Q: How can an antibody grip a mostly helical site where greasy side chains lie among charged ones? The target is a DUF3283 family protein from Aeromonas.

Target sequence: MSHNLALLPSAERQRIELIKQAHLLVWRRRRNEIGREVVVAAIDEVDEEHREWFRQQLNAIRGQA

Starting antibody Fv: VH: EVQLVESGGGLVQPGRSLRLSCTASGFTFEYARMDWVRQAPGKGLEWVAEIRNELEDYHTEYAESVKGRFTISRDDSKSIVYLQMNSLRTEDTALYYCTRVSFSLLLTWTFYFMSVWGKGTTVTVSS VL: DIQMTQSPSSVSASVGDRVTITCRASQSIGISLNWYQQKPGKAPKLLIYKVDSLRSGVPSRFSGSGSGTDFTLTISSLQPEDFASYFCQQRYTDVATFGGGTKVEME

A: It has to cover the greasy patches without stranding charges away from water or a partner. Every structure and outcome here is a computed prediction, plausible but unmeasured. H: and L: mark the binder's heavy and light chains, target residues have no prefix, and numbering runs sequentially along each chain.

Q: Does H:phenylalanine 113 to arginine, with H:serine 115 to asparagine, disrupt association with the target?

A: Yes, predicted association is disrupted. In the starting CDR-H3 loop, H:Phe113 grazes the target's Glu45 and H:Ser115 hydrogen-bonds to it. The variant cannot be placed reliably, so the cause is unclear.

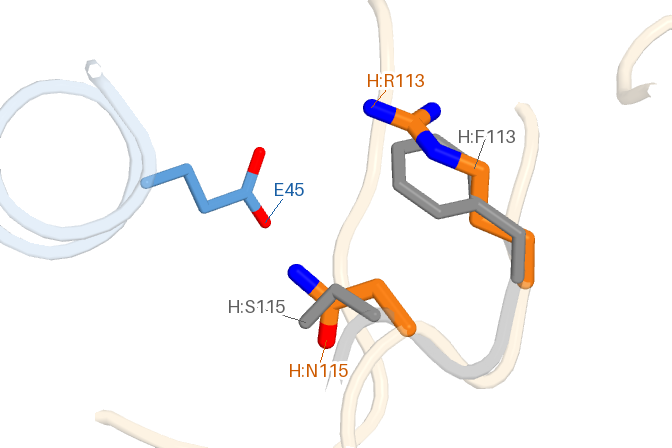
H:phenylalanine 113 to arginine and H:serine 115 to asparagine near Glu45, with old side chains gray, new ones orange and target residues blue. Dashes in these pictures mark polar contacts in a single prediction; the text goes by what most predictions agree on, which may be fewer bonds.

Q: I'm worried that combining H:leucine 55 to proline, H:serine 104 to valine and H:tryptophan 109 to glycine might wreck binding. Should I be?

A: No, binding is predicted to improve, and this becomes the parent sequence. H:Val104 rests against Gln21, which serine only brushed, while H:Pro55 in CDR-H2 still meets Glu37 and H:Gly109 keeps the backbone hydrogen bond to Arg28. Nearby, Arg28 gains a bond to the H:Leu106 backbone but loses contacts with H:Thr110 and H:Leu105, and H:Leu107 replaces H:Thr108 against Trp27. Valine's added packing may help, but no substitution is isolated.

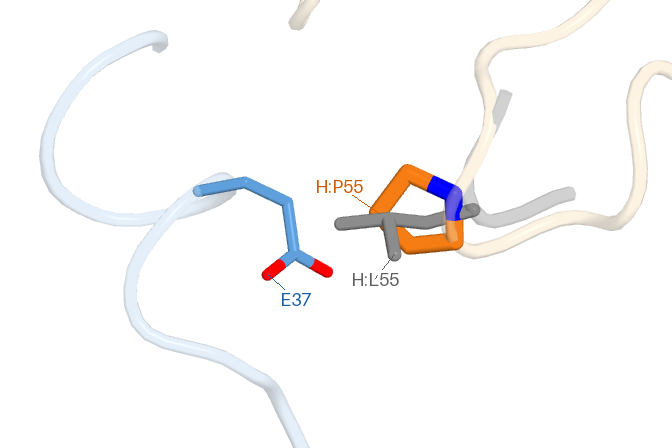
H:leucine 55 to proline beside target Glu37.

Q: Do H:threonine 28 to serine, H:leucine 107 to phenylalanine and H:glycine 109 to arginine make the binder stickier?

A: No, it is predicted to be far less sticky, with no dependable bound structure. In the parent sequence, H:Thr28 in CDR-H1 touches Val40 and hydrogen-bonds to Asp44, H:Leu107 lies against Trp27, and both H:Leu107 and H:Gly109 bond to Arg28 through their backbones. Losing threonine's methyl or putting positive charge near Arg28 could each contribute.

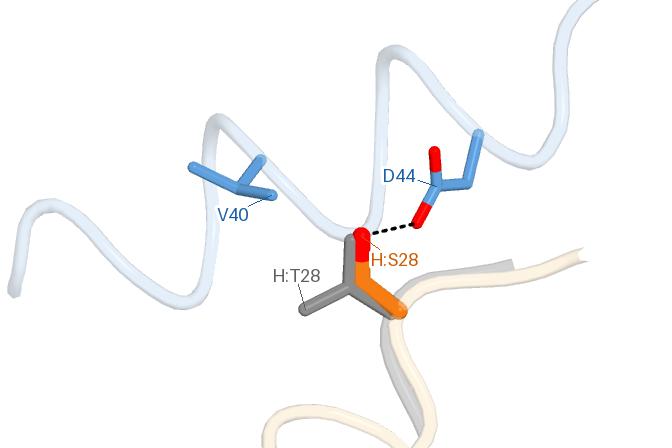
H:threonine 28 to serine beside target Val40 and Asp44.

Q: Compared with the parent sequence, does H:serine 102 to alanine improve binding?

A: Yes, modelled binding improves, and the substitution carries forward. This CDR-H3 position trades a hydrogen bond to Glu45 for simple packing. Glu45 meanwhile regains two contacts seen at the start, a hydrogen bond with H:Ser115 and a salt bridge with L:Arg55. Removing the hydroxyl may free the carboxylate for these partners.

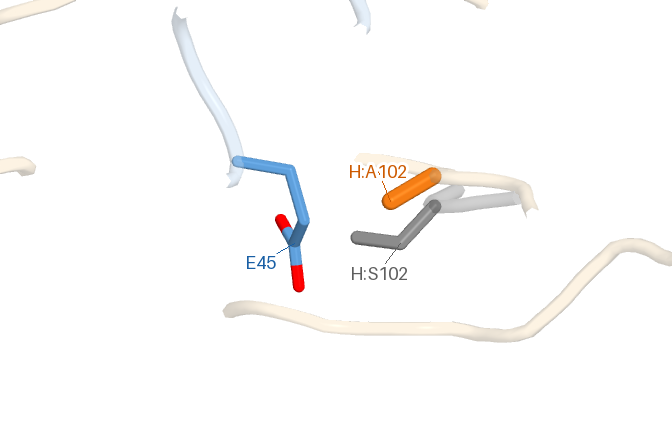
H:serine 102 to alanine beside target Glu45.

Q: Rank H:threonine 108 to glutamate against the parent sequence: which is predicted to bind more strongly?

A: The parent sequence has the stronger predicted binding. Threonine only skims Arg28, and glutamate finds no lasting contact, so the added charge earns no salt bridge. So small a contact change hardly explains the decline.

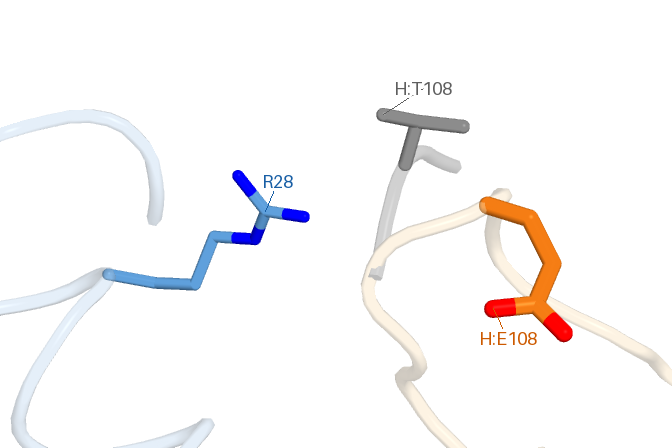
H:threonine 108 to glutamate near target Arg28.

Q: Do H:proline 55 to lysine, H:glycine 109 to tyrosine and L:arginine 55 to asparagine disrupt association?

A: Yes, computed association weakens. H:Lys55 still lies against Glu37, H:Tyr109 keeps the backbone bond to Arg28, and H:Leu107 picks up Trp27. In CDR-L2, however, neutral L:Asn55 loses the salt bridge to Glu45. That is a plausible cause, though three substitutions arrive together.

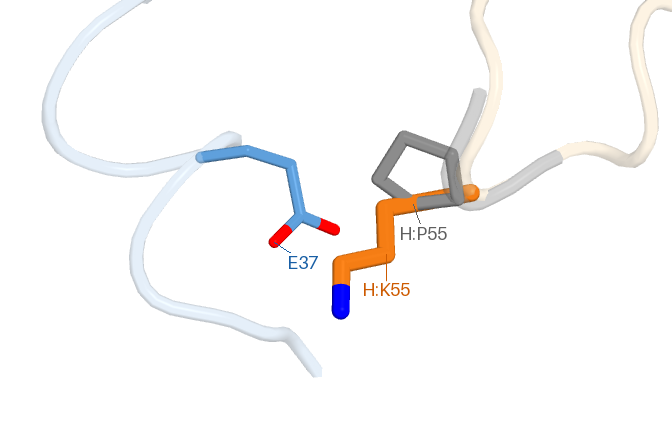
H:proline 55 to lysine beside target Glu37.

Q: Should I worry that L:arginine 55 to leucine might wreck binding?

A: Yes, binding is predicted to worsen greatly, and no trustworthy complex emerges. Leucine offers neither the charge nor the hydrogen-bond donors that arginine presents to Glu45, which suggests that this pairing matters.

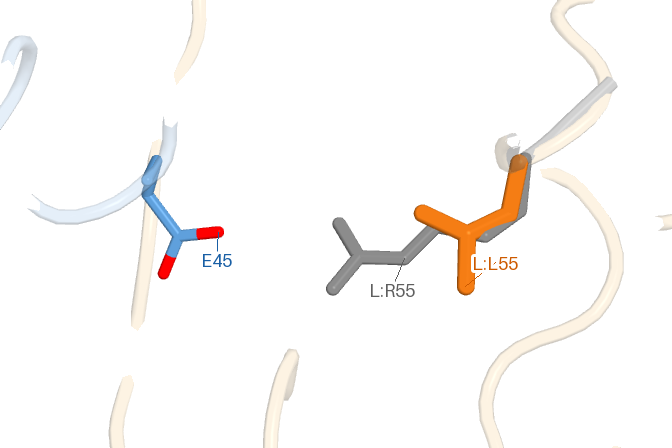
L:arginine 55 to leucine near target Glu45.

Q: Does L:arginine 55 to glutamate make the binder stickier?

A: No, it is expected to be much less sticky, and its placement is uncertain. The salt-bridge partner of Glu45 becomes a like charge. Repulsion may contribute, although the leucine variant suggests that losing arginine is damaging enough.

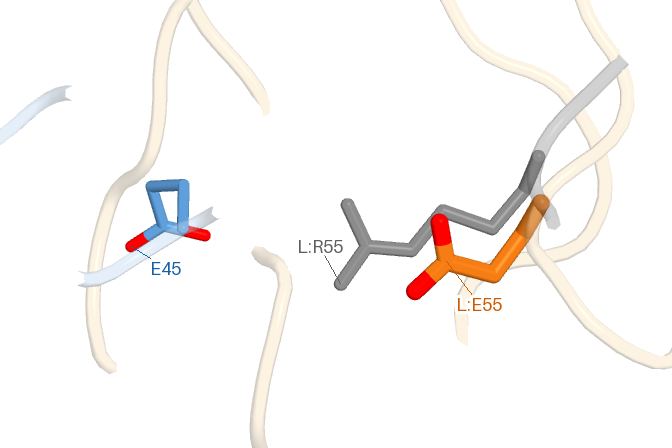
L:arginine 55 to glutamate near target Glu45.

Q: Does H:leucine 105 to tyrosine improve binding over the parent sequence?

A: No, predicted binding declines sharply. H:Leu105 in CDR-H3 nestles against Leu24, Leu25 and Arg28, with its backbone bonded to Gln21. The variant yields no reliable geometry, but a larger, flat ring with a polar tip probably fits this greasy patch poorly.

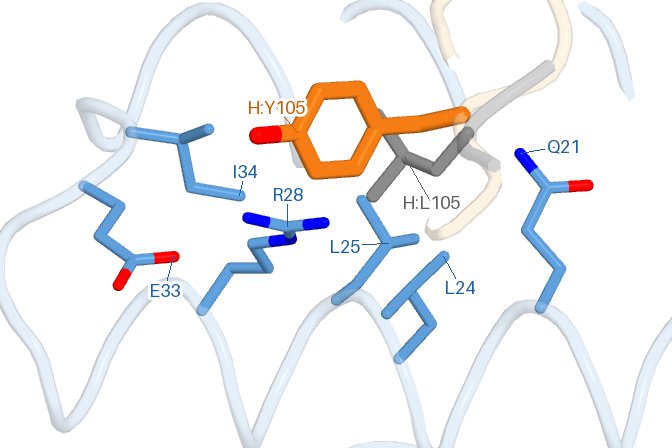
H:leucine 105 to tyrosine among target Gln21, Leu24, Leu25 and Arg28.

Q: Which is expected to bind more strongly, the parent sequence or a variant with H:tyrosine 31 to isoleucine, H:arginine 100 to tyrosine and H:phenylalanine 113 to tyrosine?

A: The parent sequence, by a wide predicted margin. There, H:Tyr31 covers Glu37 and Val40, H:Arg100 forms a salt bridge with Glu45, and H:Phe113 just reaches that glutamate. Removing a positive partner of Glu45 is a reasonable suspect, but the variant has no credible bound structure and the three effects cannot be separated.

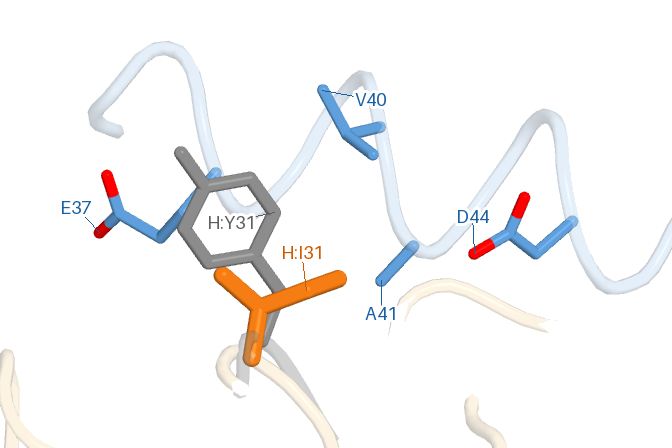
H:tyrosine 31 to isoleucine near target Glu37, Val40, Ala41 and Asp44.

Q: Does H:threonine 28 to arginine disrupt association?

A: Yes, modelled association is disrupted. Arginine keeps the Val40 contact and the backbone bond to Asp44, but its side chain merely leans on that aspartate, where threonine made a hydrogen bond. A short, well-placed hydroxyl seems to be worth more here than an opposite charge.

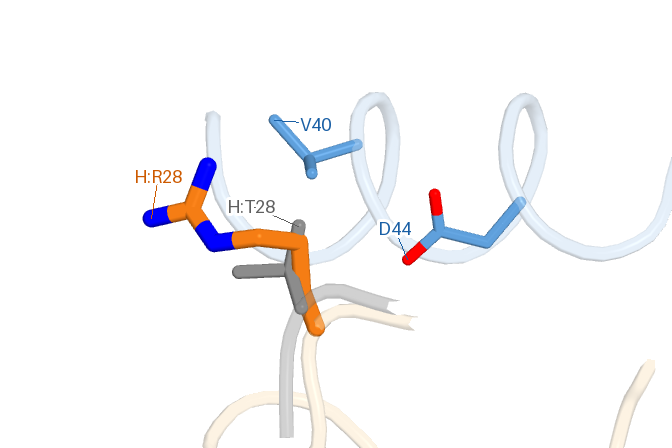
H:threonine 28 to arginine beside target Val40 and Asp44.

Q: I'm worried about H:glycine 109 to glutamate with H:phenylalanine 111 to leucine. Should I be?

A: No, the pair is expected to enhance binding, and both join the parent sequence. H:Glu109 retains the backbone bond to Arg28, which regains its hydrogen bond with H:Thr110 and loses one with the H:Leu107 backbone. Neither residue at H:111 makes lasting contact with the target. Negative charge near Arg28 or a change in loop shape might help, but no salt bridge appears.

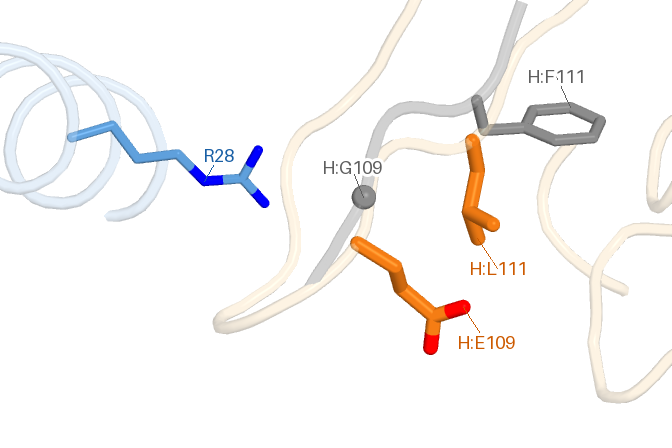
H:glycine 109 to glutamate and H:phenylalanine 111 to leucine, with target Arg28.

Q: Does H:threonine 28 to arginine plus H:leucine 105 to isoleucine make the binder stickier?

A: No, it is computed to be far less sticky. H:Arg28 again lacks the side-chain bond to Asp44. H:Ile105 keeps leucine's contacts and adds Ile34, while H:Thr110 loses its bond to the target's Arg28. Arginine alone costs less in the earlier parent sequence, hinting that isoleucine's different branching also hurts.

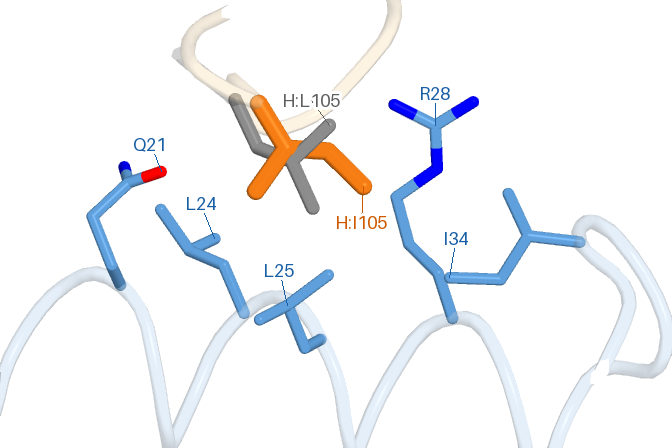
H:leucine 105 to isoleucine among target Gln21, Leu24, Leu25, Arg28 and Ile34.

Q: Against the parent sequence, does binding improve with H:alanine 102 to asparagine, H:threonine 108 to tryptophan and L:serine 56 to leucine?

A: No, predicted binding falls steeply, leaving no convincing bound arrangement. Leucine lacks the hydroxyl of L:Ser56, a residue that hydrogen-bonds to Gln14 and Asp47. Asparagine may crowd Glu45, and tryptophan adds bulk near Arg28. Any of these could contribute.

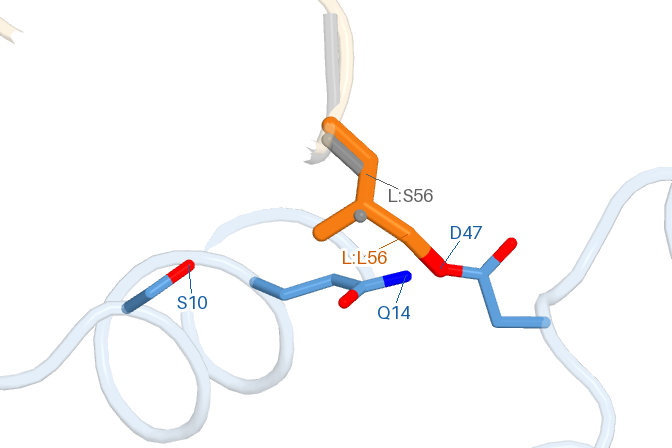
L:serine 56 to leucine near target Ser10, Gln14 and Asp47.

Q: Rank H:phenylalanine 103 to arginine plus H:leucine 105 to tyrosine against the parent sequence.

A: The parent sequence is predicted to bind far more strongly. H:Phe103 covers Val38, Ala41 and Ala42, a nonpolar patch where charged arginine only grazes Val38. H:Tyr105 loses Leu24 and reaches Ile34 and Val38 instead. Tyrosine alone is already very costly, so arginine's share is unknown.

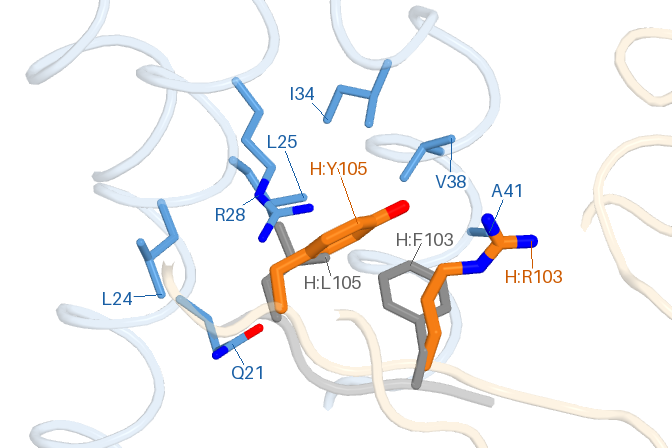
H:phenylalanine 103 to arginine and H:leucine 105 to tyrosine near target Leu24, Leu25, Ile34, Val38 and Ala41.

Q: Which design ranks best overall?

A: The one carrying H:Pro55, H:Ala102, H:Val104, H:Glu109 and H:Leu111. It is predicted to bind far better than the start, with a confidently modelled interface.

Its sequence: VH: EVQLVESGGGLVQPGRSLRLSCTASGFTFEYARMDWVRQAPGKGLEWVAEIRNEPEDYHTEYAESVKGRFTISRDDSKSIVYLQMNSLRTEDTALYYCTRVAFVLLLTETLYFMSVWGKGTTVTVSS VL: DIQMTQSPSSVSASVGDRVTITCRASQSIGISLNWYQQKPGKAPKLLIYKVDSLRSGVPSRFSGSGSGTDFTLTISSLQPEDFASYFCQQRYTDVATFGGGTKVEME

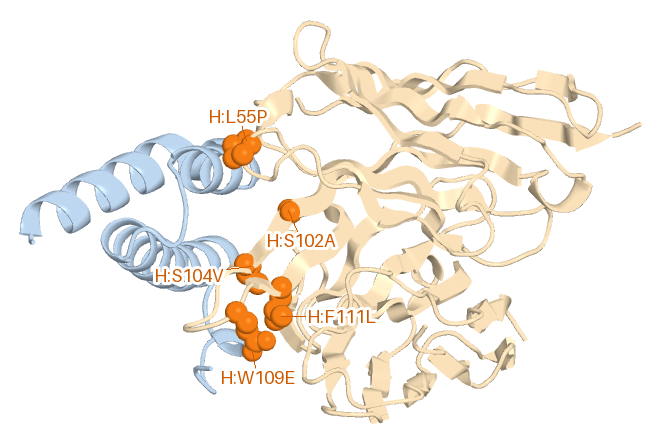
The whole final complex, with the target pale blue, the binder pale orange and side chains that differ from the start as orange spheres.

Q: What does this target want from a binder?

A: The predictions favor a CDR-H3 with well-fitted nonpolar side chains: H:Phe103 on Val38, Ala41 and Ala42, H:Val104 against Gln21, and H:Leu105 on Leu24 and Leu25. The same loop holds Arg28 through H:Thr110 and the backbones of H:Leu106 and H:Glu109.

Along the acidic stretch, they favor H:Pro55 and H:Tyr31 against Glu37, and small hydrogen-bonding residues in H:Thr28 at Asp44 and L:Ser56 at Asp47. Around Glu45, they favor compact H:Ala102, polar H:Ser115 and positive H:Arg100. L:Arg55 is also worth keeping, since every variant replacing it fares worse, although its salt bridge is not among the final model's contacts.

They disfavor removing positive charge around Glu45, putting arginine at H:28 or glutamate at H:108, and exchanging H:Leu105 for tyrosine or, less certainly, isoleucine.